Nanobody substitutions against a Neisseriaceae ASCH domain

The target was an ASCH domain from Neisseriaceae, with this sequence: MKLRPILFSTPMVQAILRGQKTQTRRIVKPQPTGGLRTSPFTQTGYEDKHGYPLKPCPYGYEGDQLWVRETYTKTENGILYKADNPRIEGIKWKSPIFMPRQYSRIILNIKEIRVQRLEQISRDDAHDEGFNCRADFFALFHKLNPDAPENPFVWVIHFN

Starting nanobody (both chains numbered sequentially): QVQLVESGGGLVQPGGSLRLSCAASRSISGKYIVGWYRQAPGKERESVASHGSDGTTKYADSVKGRFTISRDNAKNTVYLQMNSLKPEDTAVYYCTTLSESDFRISWGQGTQVTVSS

All structures here were computed, and the binding outcomes come from those predictions rather than from measurements.

1. L98->I with R104->Y, both in CDR3, probably impaired binding compared with the starting design. L98 had rested against the target's T38 and G45, and isoleucine kept T38 but traded G45 for P40. R104 had lain along the target's R114, putting like charges close together. Tyrosine kept that packing without the charge and hydrogen-bonded to target Q116, but the binder's S99 lost its backbone hydrogen bond to T38. Any relief from repulsion apparently did not cover the cost, and the starting design remained the incumbent, meaning the best so far.

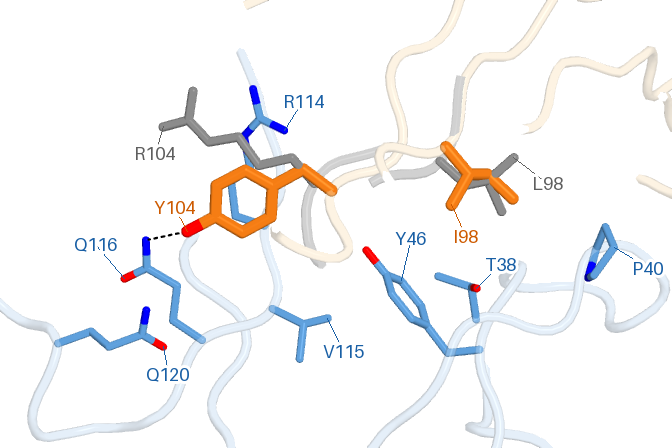
L98->I and R104->Y near target T38, P40, R114 and Q116, with old side chains in gray, new ones in orange and target residues in blue. Only one of the repeated predictions is pictured each time, with dashes for its possible hydrogen bonds; the description keeps to bonds found in a majority of the models.

2. According to the prediction, the variant with E100->Q and I105->V in CDR3 bound the target better than the incumbent. E100 had only grazed target T38, whereas the neutral glutamine hydrogen-bonded to its side chain and backbone and packed against R37. The smaller valine left T38, stayed on target G45 and Y46, and added a backbone hydrogen bond to Y46. The binder's W107 also reached target Y61, while S99 lost its bond to T38. The new hydrogen bonds may explain the gain, though neither substitution can take sole credit. Both were carried forward.

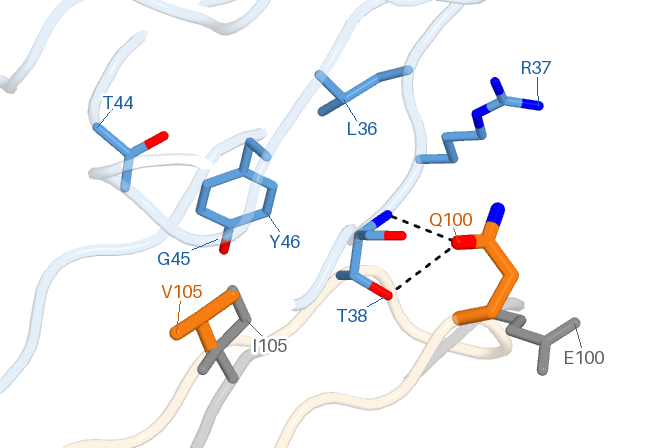
E100->Q and I105->V beside target R37, T38, G45 and Y46.

3. Relative to the incumbent, Y59->L in CDR2 with D102->E in CDR3 seemed to favor complex formation in the model. Y59 had hardly met target F41, and leucine made no lasting contact. Position 102 went from brushing target R114 to hydrogen-bonding with it through the backbone, so this was not simply a new charge pair. The binder's F103 gained packing on target Y46 and V115 while losing its backbone bond to Y46, and framework E44 settled against target Q43. CDR3 may have seated itself better. The pair joined the incumbent.

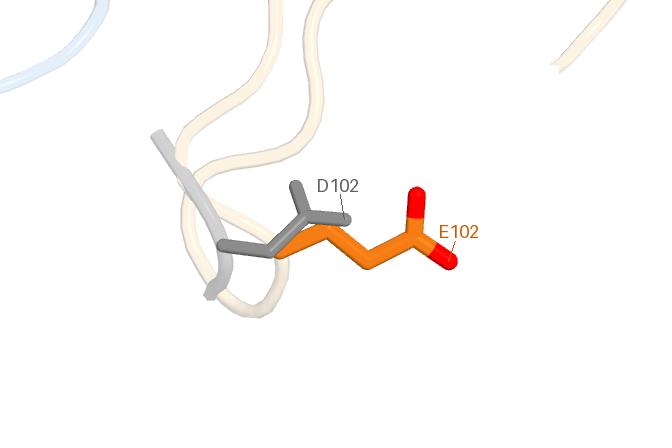
D102->E, with no target residue close enough to be drawn.

4. In the R104->Q variant, predicted recognition of the target was far poorer than in the incumbent. By now R104 formed a salt bridge with target E112 as well as lying against R114. With glutamine, the nanobody could not be placed reliably, so there were no new contacts to compare. Glutamine cannot form a salt bridge, but that alone did not establish the cause of so large a drop. Arginine stayed.

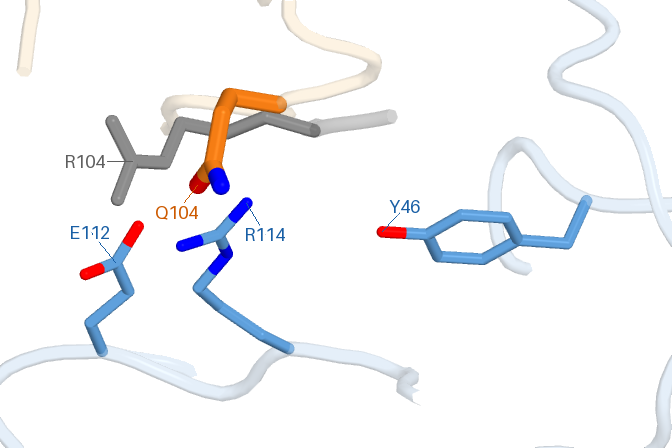
R104->Q laid onto the earlier design's pose, near target Y46, E112 and R114.

5. The modelled interaction with the target suffered badly in the variant combining Q100->T and R104->Y. Threonine, probably too short to stand in for glutamine, gave up the hydrogen bonds to target T38 and the packing on R37. Tyrosine still lay on target R114 but had no salt bridge to E112. The binder's S99 regained its backbone bond to T38, yet E102 lost its bond to R114 and F103 came away from Y46 and V115. Much of what trials 2 and 3 had added was undone, and neither substitution was kept.

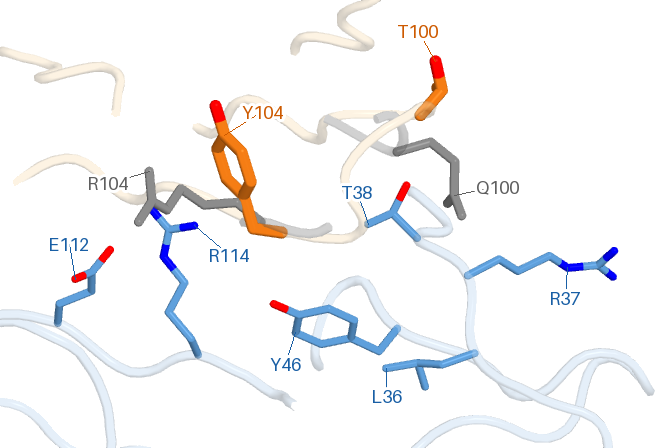
Q100->T and R104->Y with target R37, T38, E112 and R114.

6. S50->F in CDR2 with L98->N probably weakened binding, going by the prediction. Phenylalanine packed on target P40 just as serine had, so the ring found no new partner. L98 had covered target T38, S39, P40 and G45, and asparagine exchanged that packing for hydrogen bonds to T38 and the G45 backbone. A polar amide must shed water to bind, which may have made this a poor trade, although the bulk at 50 could also have contributed. The incumbent stood.

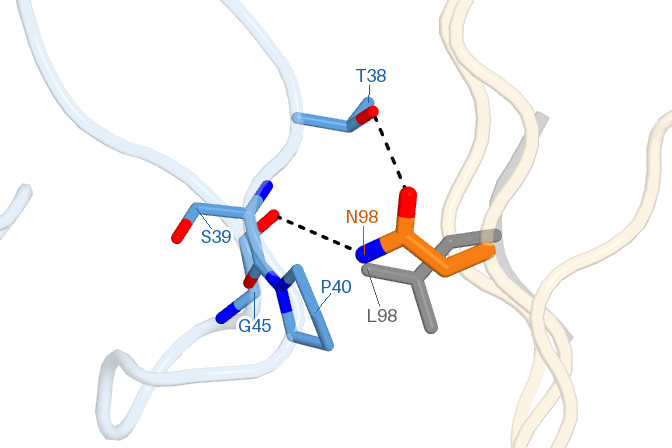
L98->N among target T38, S39, P40 and G45.

7. According to the prediction, the F103->L variant bound better than the incumbent. Phenylalanine had packed against target L36, R37, Y46 and V115. Leucine let go of V115, held the rest and restored the backbone hydrogen bond to Y46. As this was a lone substitution, the gain belonged to it. A smaller hydrophobic side chain plausibly filled the site while letting the main chain approach the target's strand. L103 was carried forward.

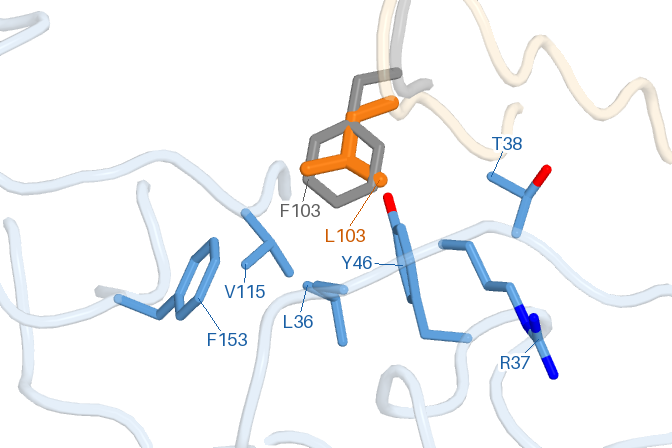
F103->L with target L36, R37, Y46 and V115.

8. Relative to the incumbent, S106->L in CDR3 seemed to disfavor the modelled complex. Neither serine nor leucine touched the target consistently, so the contacts did not explain the loss. An effect on the loop's own shape was possible, but nothing demonstrated it. Serine was retained.

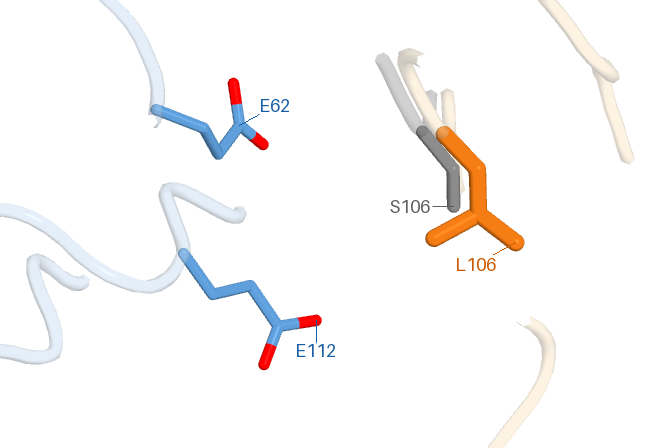
S106->L with target E62 and E112.

9. With L98->V and S99->I, recognition of the target was predicted to be much poorer than in the incumbent. The shorter valine held on to target T38 but no longer reached S39 or P40. Isoleucine at 99 merely skimmed T38, as serine had, and new packing between the binder's S47 and target F41 did not compensate. Besides the lost reach, adjacent beta-branched residues may have restricted the CDR3 backbone. Both substitutions were dropped.

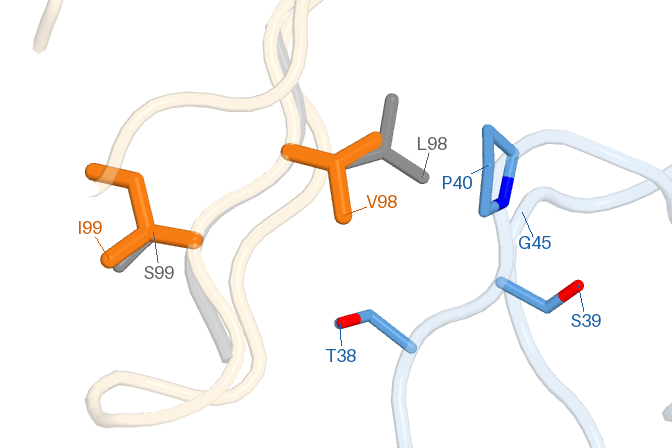
L98->V and S99->I near target T38, S39, P40 and G45.

10. The predicted interaction between the target and the S99->D variant was essentially unaffected. Aspartate, like serine, had only marginal contact with target T38. This CDR3 position seemed peripheral enough to accept a small charged residue without gaining from it. The incumbent kept S99.

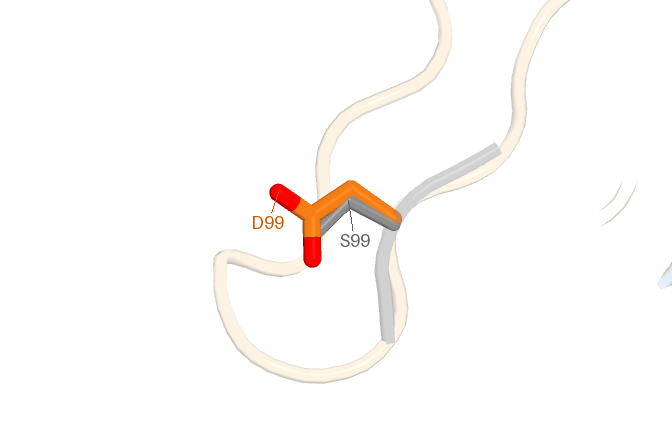
S99->D, with no target residue near enough to appear.

11. R104->L probably made little difference to predicted binding. Leucine lost the salt bridge to target E112 but still packed on R114, now without a positive charge beside it. Lost attraction and relieved repulsion may have roughly cancelled. The salt bridge therefore looked dispensable, and its loss could not by itself account for trial 4. Leucine may simply have suited the aliphatic stem of target R114 better than glutamine did. With no gain, R104 stayed.

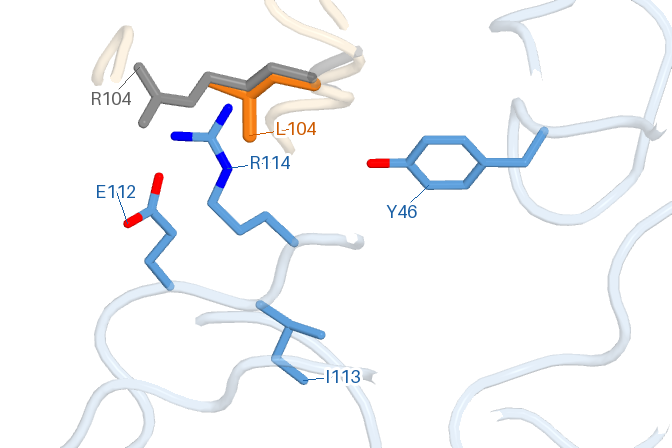
R104->L beside target E112 and R114.

12. According to the prediction, the variant with L103->Y and V105->W bound far worse than the incumbent. L103 had fitted against target L36, R37 and Y46, and V105 against G45 and Y46, each with a backbone hydrogen bond to Y46. With the aromatic pair, no dependable binding pose emerged. Crowding of this close main-chain approach was a reasonable guess, given that smaller residues had featured in earlier gains at both positions. The incumbent was unchanged.

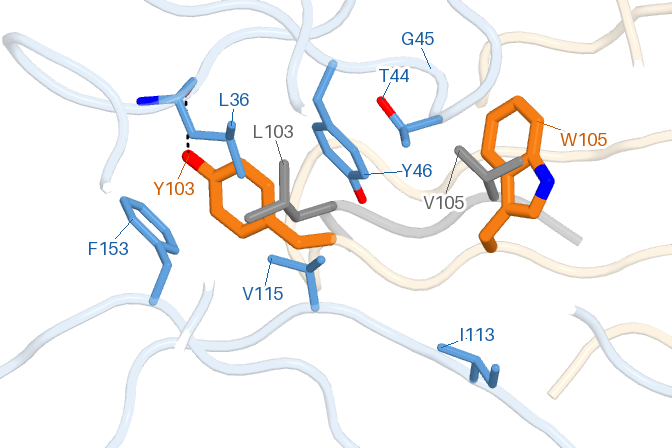
L103->Y and V105->W with target L36, G45, Y46 and V115.

13. Relative to the incumbent, L98->S with R104->H seemed to work against complex formation in the model. Serine reached target T38 but not S39 or P40, and histidine packed on R114 without the bridge to E112. The binder's S47 picked up target F41, but the backbone bonds from E102 to target R114 and from L103 to target Y46 disappeared. The loss thus seemed to spread along CDR3, beyond the substituted positions. Neither change was adopted.

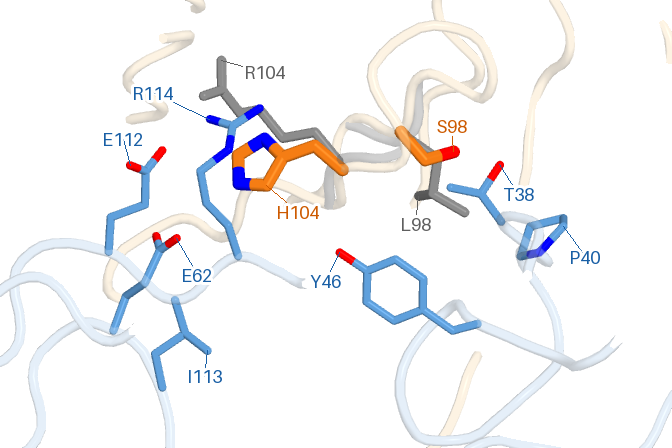
L98->S and R104->H near target T38, P40, E112 and R114.

14. In the variant with L98->F and R104->Y, computed recognition of the target was poorer than in the incumbent. Phenylalanine kept leucine's contacts with target T38, S39 and P40 and added G45. Tyrosine replaced the salt bridge to target E112 with a hydrogen bond and packed on E112 and R114, while the binder's V105 gained T38. These fuller contacts did not explain the decline, a reminder that touching more of the target need not mean fitting it better. The incumbent held.

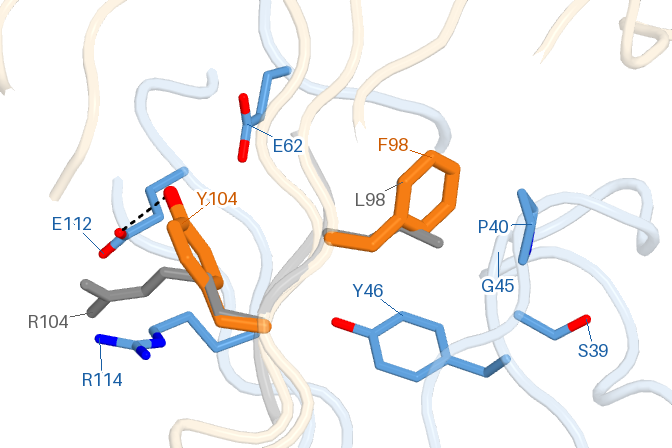
L98->F and R104->Y with target S39, P40, G45, E112 and R114.

15. The predicted interaction suffered heavily with Q100->D and V105->S. Aspartate reproduced glutamine's contacts with target R37 and T38, though with an added charge. Serine kept the backbone bond and packing to target Y46 and added another hydrogen bond there, but left G45. The binder also lost the L103 backbone bond to Y46 and the W107 contact with target Y61. Removing valine's hydrophobic bulk may have loosened this end of the loop, but a cost from aspartate could not be excluded. Both were discarded.

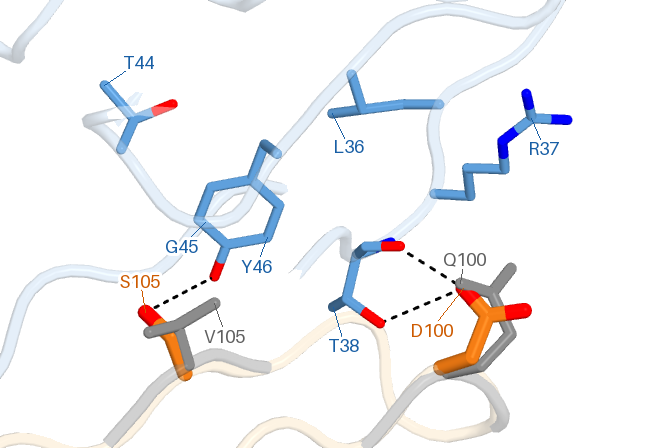
Q100->D and V105->S beside target R37, T38, G45 and Y46.

16. L98->Q with R104->D probably impaired binding severely, and the nanobody was modelled in a different pose. Glutamine left target T38, S39 and P40, instead hydrogen-bonding to the backbone of F41 and Q43 and packing on T42 and P53. Aspartate was away from target E112 and R114, only just reaching P56. Repulsion from E112 and the loss of a hydrophobic side chain at 98 may together have undermined the original arrangement. The incumbent remained.

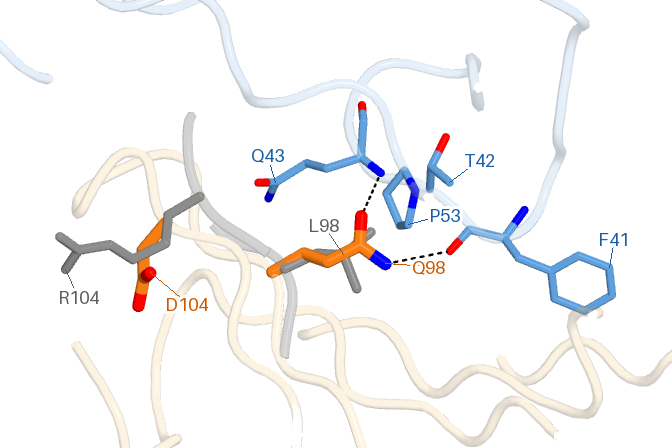
L98->Q and R104->D, with the old binder laid onto the new pose, near target F41, T42, Q43 and P53.

17. According to the prediction, the S50->V variant bound about as well as the incumbent. Valine kept serine's contact with target P40 and extended to F41, while the binder's E44 lost its hydrogen bond to target Q43. The small hydrophobic gain and the polar loss may have offset each other. S50 was kept.

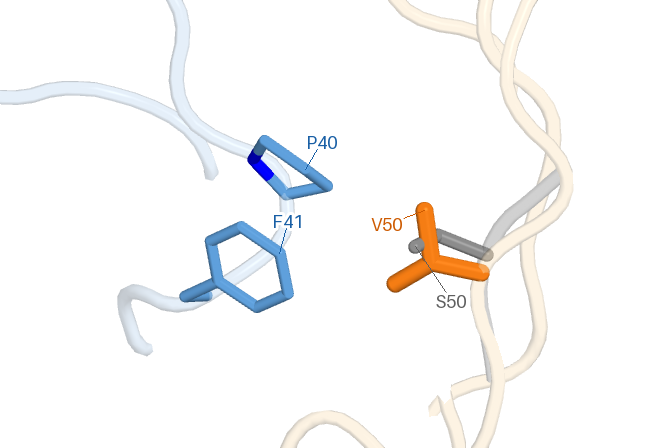
S50->V against target P40 and F41.

The best design overall was the incumbent from trial 7, carrying Y59->L, E100->Q, D102->E, F103->L and I105->V. Its interface was modelled with confidence, and it was predicted to bind far better than the start.

Final sequence: QVQLVESGGGLVQPGGSLRLSCAASRSISGKYIVGWYRQAPGKERESVASHGSDGTTKLADSVKGRFTISRDNAKNTVYLQMNSLKPEDTAVYYCTTLSQSELRVSWGQGTQVTVSS

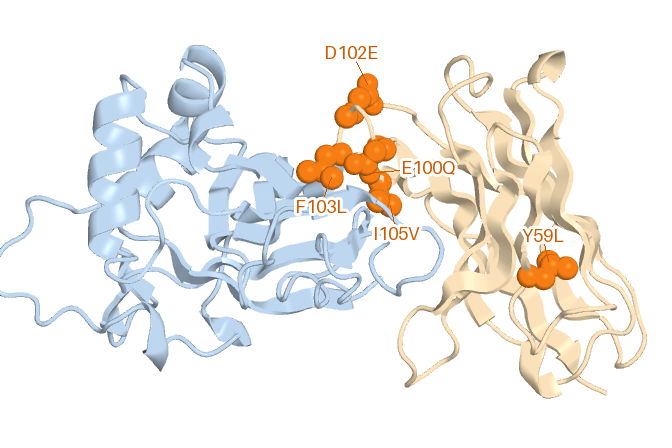
The whole final complex, with the target in pale blue, the binder in pale orange and side chains that differ from the start as orange spheres.

The predictions favored a CDR3 lying closely against target L36 to T38, G45 and Y46, with backbone hydrogen bonds from binder 103 and 105 to Y46 and from 102 to R114. Moderate aliphatic side chains suited this stretch. Leucine beat phenylalanine at 103, and valine at 105 belonged to an improving pair, as did glutamine at 100, which hydrogen-bonded to target T38. Leucine at 98 covered target T38 to P40, and every variant replacing it fared worse, although each had a second substitution. At 104, arginine or leucine could lie along target R114, with the E112 salt bridge apparently optional.

The target's P40 to Q43 loop was held by binder I33, S50 and K58 through packing, and by Y37, E44 and S47 through hydrogen bonds. Binder R45 and W107 met target Y61. Those framework contacts were never tested by substitution, while S50->V and S99->D were tolerated without benefit.

The predictions argued against glutamine at 104 and leucine at 106. On the weaker evidence of paired substitutions, they also disfavored large aromatics together at 103 and 105, serine at 105, shorter residues at 100, polar or beta-branched residues or phenylalanine at 98, and tyrosine, histidine or aspartate at 104.